The target was a bacterial nucleotidyltransferase domain-containing protein, with the sequence: MVAAESEIVVIALIVDNTVQIAELCRRQIVRKLEVFGSATTDRFDSATSDVDMIVDLEPYSDDIADRYLDLAYGLEEILGRSVDLITSRSIRNPYFRLAVDSQRETVYEDVNREAAA

Its site included a loop and helix from Tyr60 to Asp70, the strand from Asp84 to Thr87 with nearby Phe36 and Asp52, and the stretch from Arg89 to Phe96. The starting binder was a 124-residue nanobody: EVQLVESGGGLVRAGGSLRLSCAASLRIFDSSDTVVGWFRQDPGKEREFVAAIFGSYGRTSYPDSVKGRFTISKDNARNAVYLQMNNLKPEDTAVYYCAVSEGFTTRGEFYDYWGQGTQVTVSS

The two are predicted to dock like this:
Amino acid sequence: MVAAESEIVVIALIVDNTVQIAELCRRQIVRKLEVFGSATTDRFDSATSDVDMIVDLEPYSDDIADRYLDLAYGLEEILGRSVDLITSRSIRNPYFRLAVDSQRETVYEDVNREAAA
Amino acid sequence: EVQLVESGGGLVRAGGSLRLSCAASLRIFDSSDTVVGWFRQDPGKEREFVAAIFGSYGRTSYPDSVKGRFTISKDNARNAVYLQMNNLKPEDTAVYYCAVSEGFTTRGEFYDYWGQGTQVTVSS
């Protein structure tokens, strides 16, 4: 059980599967994958909670929908539960952006691939 | 400004079928970076994801509650998206909404454009 001072912490479910998540992210050409919401708090229920994630799949290509869906299904398989995957482009509401920014943690980042010039 | 208009709702007996249509005022359904979704809502409840069709190639996604019974499709020539609903059950009764996001998600709060909704009522 997590202590009462649970802050922005990546839950054990994510940590225990980091290698598999990284391999999937490399296959789907993910720039950055983050977790947010309850999975960064002590309110996460390992039996019932969905996992909320944000993905940067830039640059977009004709196959972007396949990359997104294969990533989402792959994450659900790895984590054994529902994953609510949203792309960075979907976060347009400033109130949601501020709330998400305060509770997001990086799970995977491709440090060898910068945003193209 | 994009306007979305749903049609095809109505009253149907359990086990029956309905086909919903969503028409858009602008050509927004033919983009590789958009998703078109159907959502439904009972009075007093949270809006529920029902179906989505992603990008230009039209990959689809469904929750388990409707998988195998509902099919989303699009017709870019008619600038329309459809929801075929088969083997309808009383629990499918709801107002159905068409929506579009300019990014990929099945979370309704991140959809940019919404229709007014069409009522589907399934009687036992």

Each chain was numbered sequentially, without an antibody scheme. All structures and effects on binding were computational predictions, and none was measured.

## Mutant S32Y

S32Y was predicted to render the nanobody more potent at binding than the starting design. Ser32 in CDR1 had only grazed the target's Ile64, whereas tyrosine lay against Tyr60, Ser61, Asp62 and Ile64, probably covering loop surface that serine could not reach. The binder's Arg107 also gained contact with target Ile86, while its Tyr57 drew back from target Asp62. This mutant became the working design.

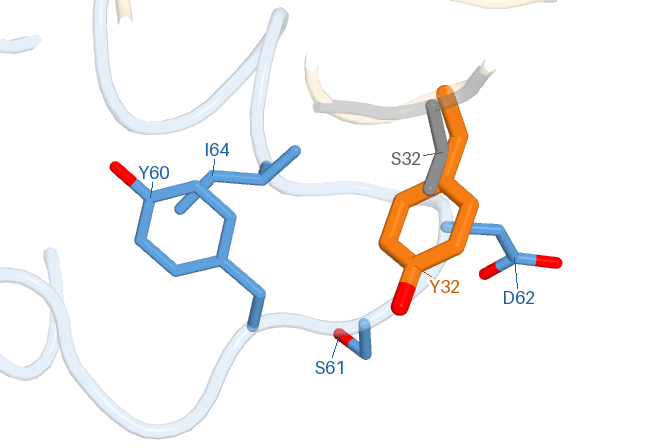
S32Y beside target Tyr60, Ser61, Asp62 and Ile64, with the old side chain gray, the new one orange and target residues blue. In every panel, a dashed line is a polar contact in that particular model; the discussion ignores those that don't recur across predictions.

## Mutant R59K

For R59K, binding was expected to be weaker than the working design's. Arg59 in CDR2 had rested on target Asp66 and Leu69 and formed salt bridges with Asp66 and Asp70. Lysine lost the Asp70 bridge, suggesting that its amine could not span the acids as a broad guanidinium group did. The binder's Phe110 and Asp112 also parted from target Ser90 and Arg92, respectively. Arg59 was retained.

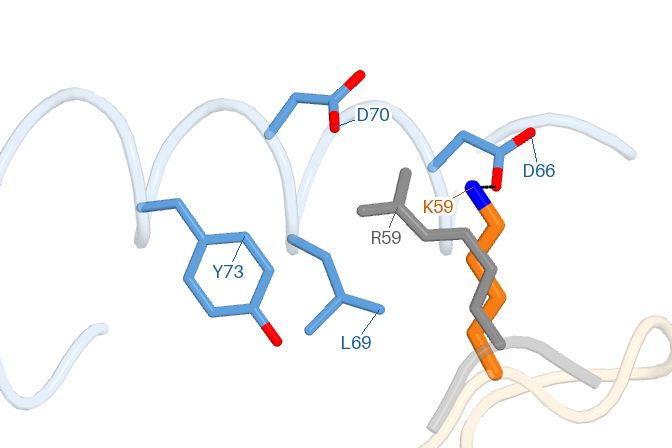
R59K with target Asp66, Leu69, Asp70 and Tyr73.

## Mutant F110E

F110E left the nanobody a far weaker predicted binder and was discarded. Phe110 in CDR3 had sat against target Ile86, Ser90, Ile91 and Phe96. The mutant could not be placed reliably, but a carboxylate plausibly suited neither this largely nonpolar patch nor the target's nearby Asp52 and Asp84.

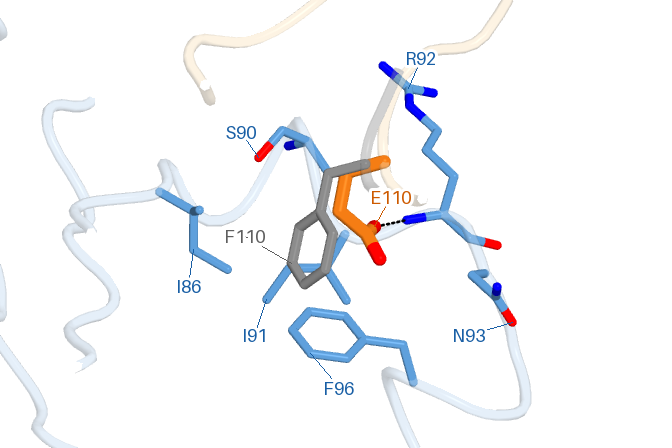
F110E with target Ile86, Ser90, Ile91 and Phe96.

## Mutant F110R

F110R seemed inconsequential for modelled binding. Arginine exchanged the ring's hydrophobic contacts for salt bridges with target Asp52 and Asp84. Among other shifts, the binder's Thr105 and Arg107 left target Ile86, and Thr105 gained a backbone hydrogen bond with target Tyr68. Charge pairing may have offset the lost packing, and the swap was not adopted.

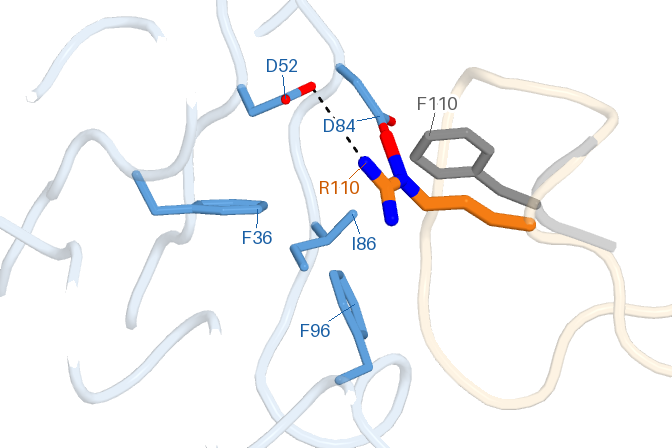
F110R, with the old binder superimposed on the new pose, near target Phe36, Asp52, Asp84, Ile86 and Phe96.

## Mutant S101T

S101T was predicted to make binding tighter than the working design's. Ser101 in CDR3 had scarcely met target Ser90, whereas threonine hydrogen-bonded to target Arg92. The binder's Glu102 gained a salt bridge with target Arg89 and a backbone hydrogen bond with Ser90, although its Tyr32 lost contact with target Ile64. The branched side chain may have steadied the loop for these polar interactions. The swap was carried forward.

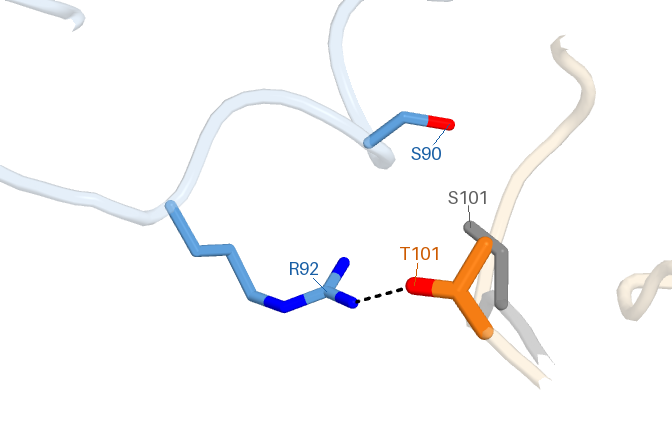
S101T with target Ser90 and Arg92.

## Mutant G103S

With G103S, binding was expected to be far weaker. Gly103 in CDR3 had brushed target Tyr60, Thr87, Arg89 and Ser90, and the mutant yielded no dependable complex. There may have been no room for a side chain, or the loop may have needed backbone angles accessible mainly to glycine. Gly103 stayed.

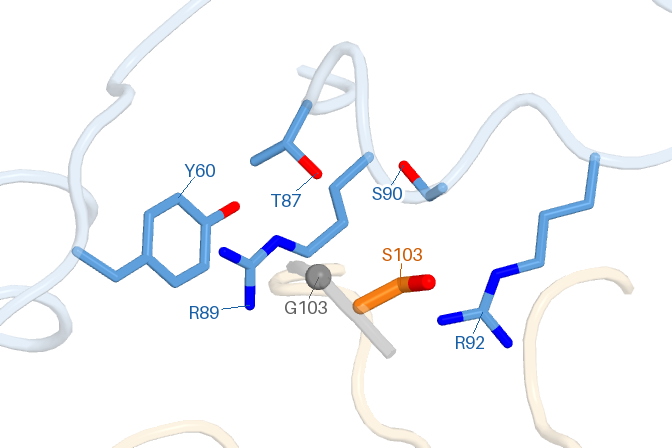
G103S with target Tyr60, Thr87, Arg89, Ser90 and Arg92.

## Mutant R59L

R59L left the nanobody a weaker binder in the prediction. Leucine lay against target Ala65, Asp66 and Leu69 but could not replace arginine's salt bridges to Asp66 and Asp70. Together with the lysine result, this suggested that spanning the acids mattered more than added nonpolar contact. The swap was dropped.

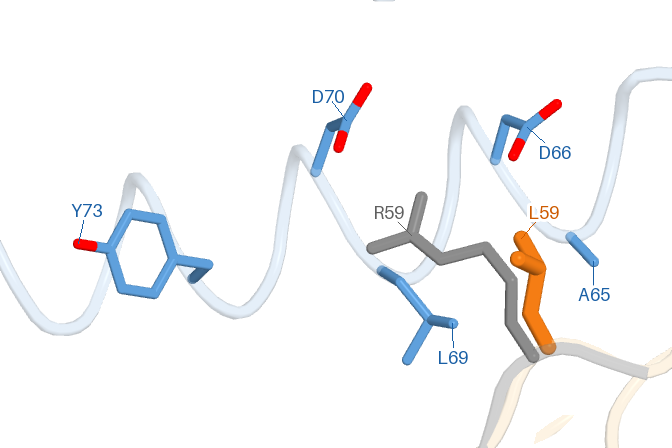
R59L with target Ala65, Asp66, Leu69 and Asp70.

## Mutant F104V

Placed in the working design, F104V appeared highly unfavorable to computed binding. Phe104 in CDR3 had nestled among target Ile64, Ala65, Tyr68 and Thr87, with backbone hydrogen bonds to Thr87 and Ser90. No trustworthy arrangement emerged for valine, which was probably too short to fill this space. Phe104 was kept.

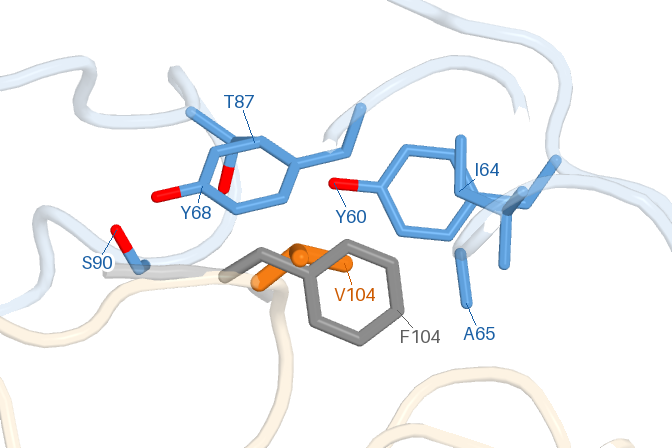
F104V with target Ile64, Ala65, Tyr68, Thr87 and Ser90.

## Mutant D33N

D33N was predicted to render the nanobody less potent at binding. Asp33 in CDR1 had contacted target Tyr60 and formed a salt bridge with Arg89. Asparagine, similar in size but neutral, preserved only the Tyr60 contact, pointing to the charge as the useful feature. Asp33 remained.

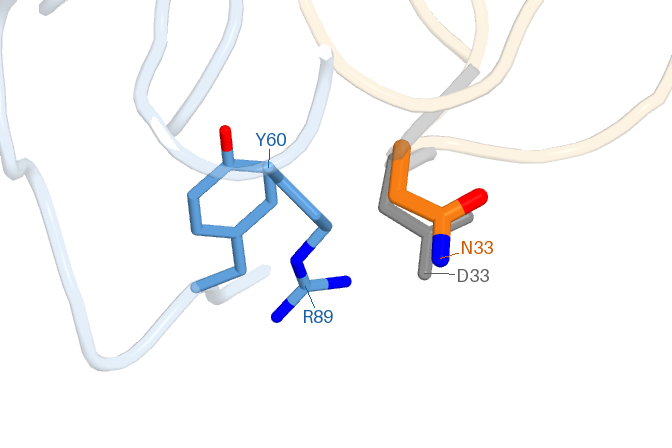
D33N with target Tyr60 and Arg89.

## Mutant T105V

For T105V, expected binding fell below the working design's. Valine kept this CDR3 position's contact with target Ile86 and added Ser90, while the binder's Arg107 lost contact with Ile86. These changes did not clearly explain the cost of replacing a hydroxyl with a methyl group. The swap was set aside.

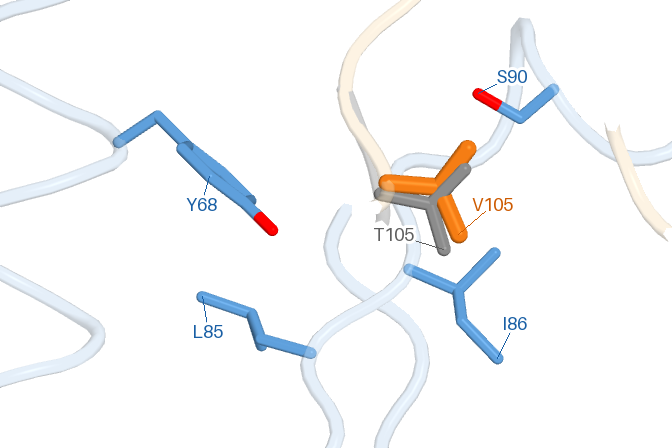
T105V with target Tyr68, Leu85, Ile86 and Ser90.

## Mutant F110L

F110L left the nanobody a stronger predicted binder. Leucine retained phenylalanine's contacts with target Ile86 and Phe96 but gave up Ser90 and Ile91, while the binder's Thr105 settled against target Ser90. A smaller hydrophobic side chain may have let CDR3 seat more comfortably, though the contacts alone did not establish this. The swap joined the working design.

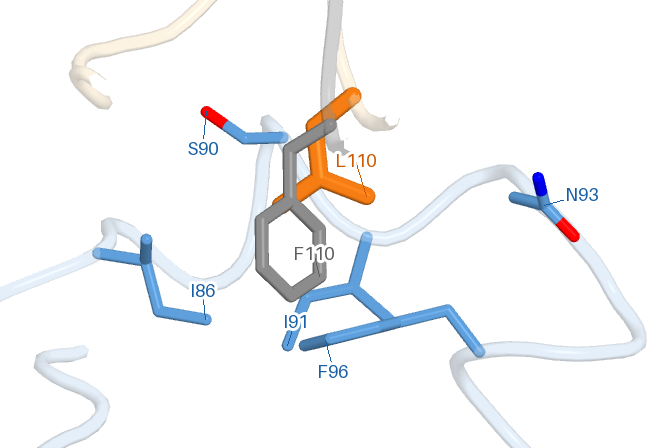
F110L with target Ile86, Ser90, Ile91 and Phe96.

## Mutant Y57T

Y57T seemed to matter little for modelled binding. Tyr57 in CDR2 had only skimmed target Asp62, and threonine was similarly marginal near Asp62, Ala65 and Asp66. Neither residue appeared to contribute much, and tyrosine was left in place.

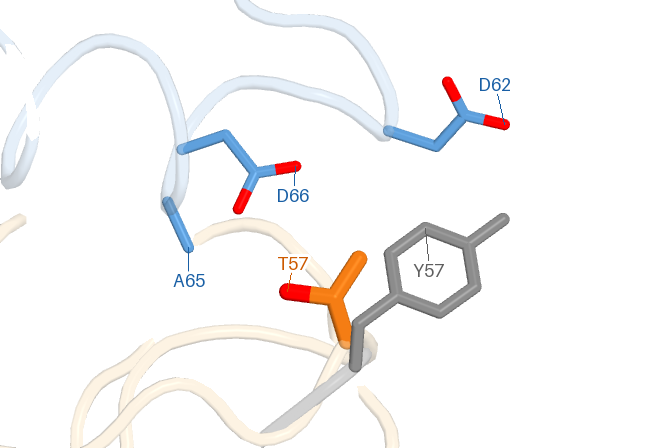
Y57T with target Asp62, Ala65 and Asp66.

## Mutant G55D

G55D was predicted to leave binding about as strong as before. Gly55 in CDR2 had hardly reached target Ala65; aspartate pressed against it but brought a like charge near target Asp66, so the effects may have cancelled. The binder's Glu102 also traded its backbone hydrogen bond with target Arg92 for a salt bridge. The swap was not kept.

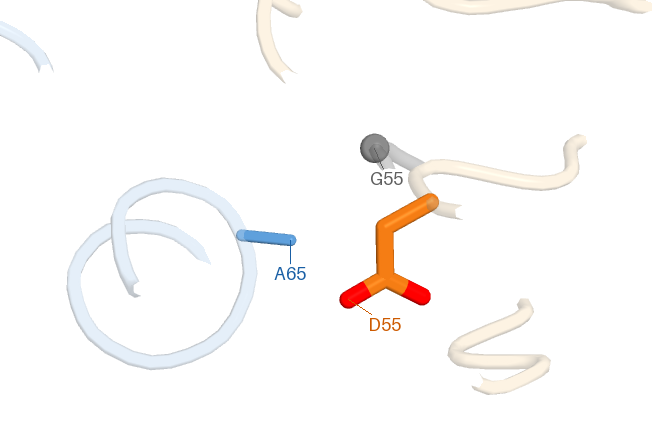
G55D with target Ala65.

## Mutant F104L

For F104L, binding was expected to be far weaker than the working design's. Leucine still touched target Ile64, Ala65, Tyr68 and Thr87 and added Tyr60, which the binder's Tyr32 no longer contacted. However, the backbone hydrogen bonds to target Thr87 and Ser90 disappeared. Alongside the valine result, this suggested that the aromatic ring positioned the backbone in a way smaller aliphatic groups could not. Phe104 was retained.

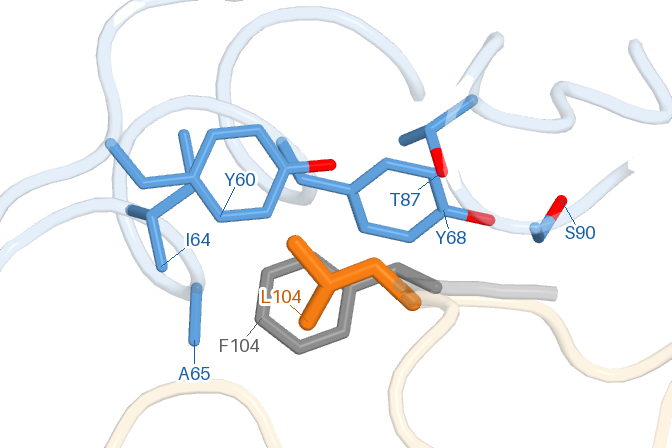
F104L with target Tyr60, Ile64, Ala65, Tyr68, Thr87 and Ser90.

## Mutant G103S revisited

G103S, now in the design carrying Leu110, again gave a far weaker predicted binder and was discarded. Glycine had still lain lightly against target Tyr60, Thr87, Arg89 and Ser90, and the serine mutant could not be positioned with confidence. The presumed constraint on space or backbone shape apparently persisted.

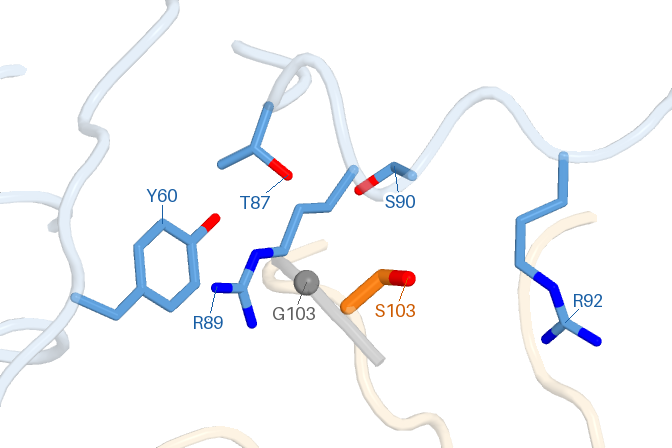
The repeated G103S swap with target Tyr60, Thr87, Arg89, Ser90 and Arg92.

## The resulting design

The best design, S32Y/S101T/F110L, was predicted to bind far better than the starting nanobody. Its sequence was: EVQLVESGGGLVRAGGSLRLSCAASLRIFDSYDTVVGWFRQDPGKEREFVAAIFGSYGRTSYPDSVKGRFTISKDNARNAVYLQMNNLKPEDTAVYYCAVTEGFTTRGELYDYWGQGTQVTVSS

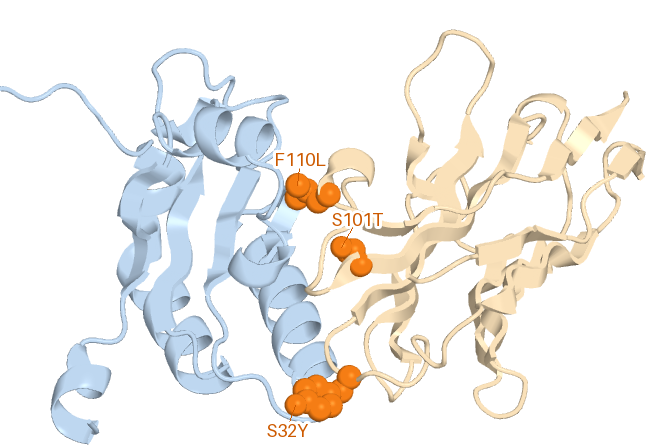
The final complex, with the target pale blue, the binder pale orange and the S32Y/S101T/F110L side chains as orange spheres.

The predictions favored an interface centered on the binder's CDR3, with glycine at 103 and phenylalanine at 104, the ring against the target's Ile64–Tyr68 helix and the backbone paired with Thr87. Threonine was preferred at binder positions 101 and 105, meeting target Arg92 and Ile86, respectively, and leucine at 110, against target Ile86 and Phe96. In CDR1, tyrosine at 32 covered the target's Tyr60 loop.

Around this center, they favored complementary charges: binder Arg59 across target Asp66 and Asp70, and binder Asp33 against target Arg89. The binder's Arg107 paired with target Asp52 and Asp84, and its Asp112 with target Arg92, though neither was varied. Binder positions 55 and 57 tolerated the swaps tried without benefit. The predictions argued most strongly against serine at 103, a smaller aliphatic residue at 104 or an acid at 110, and also against lysine or leucine at 59, loss of charge at 33 and valine at 105.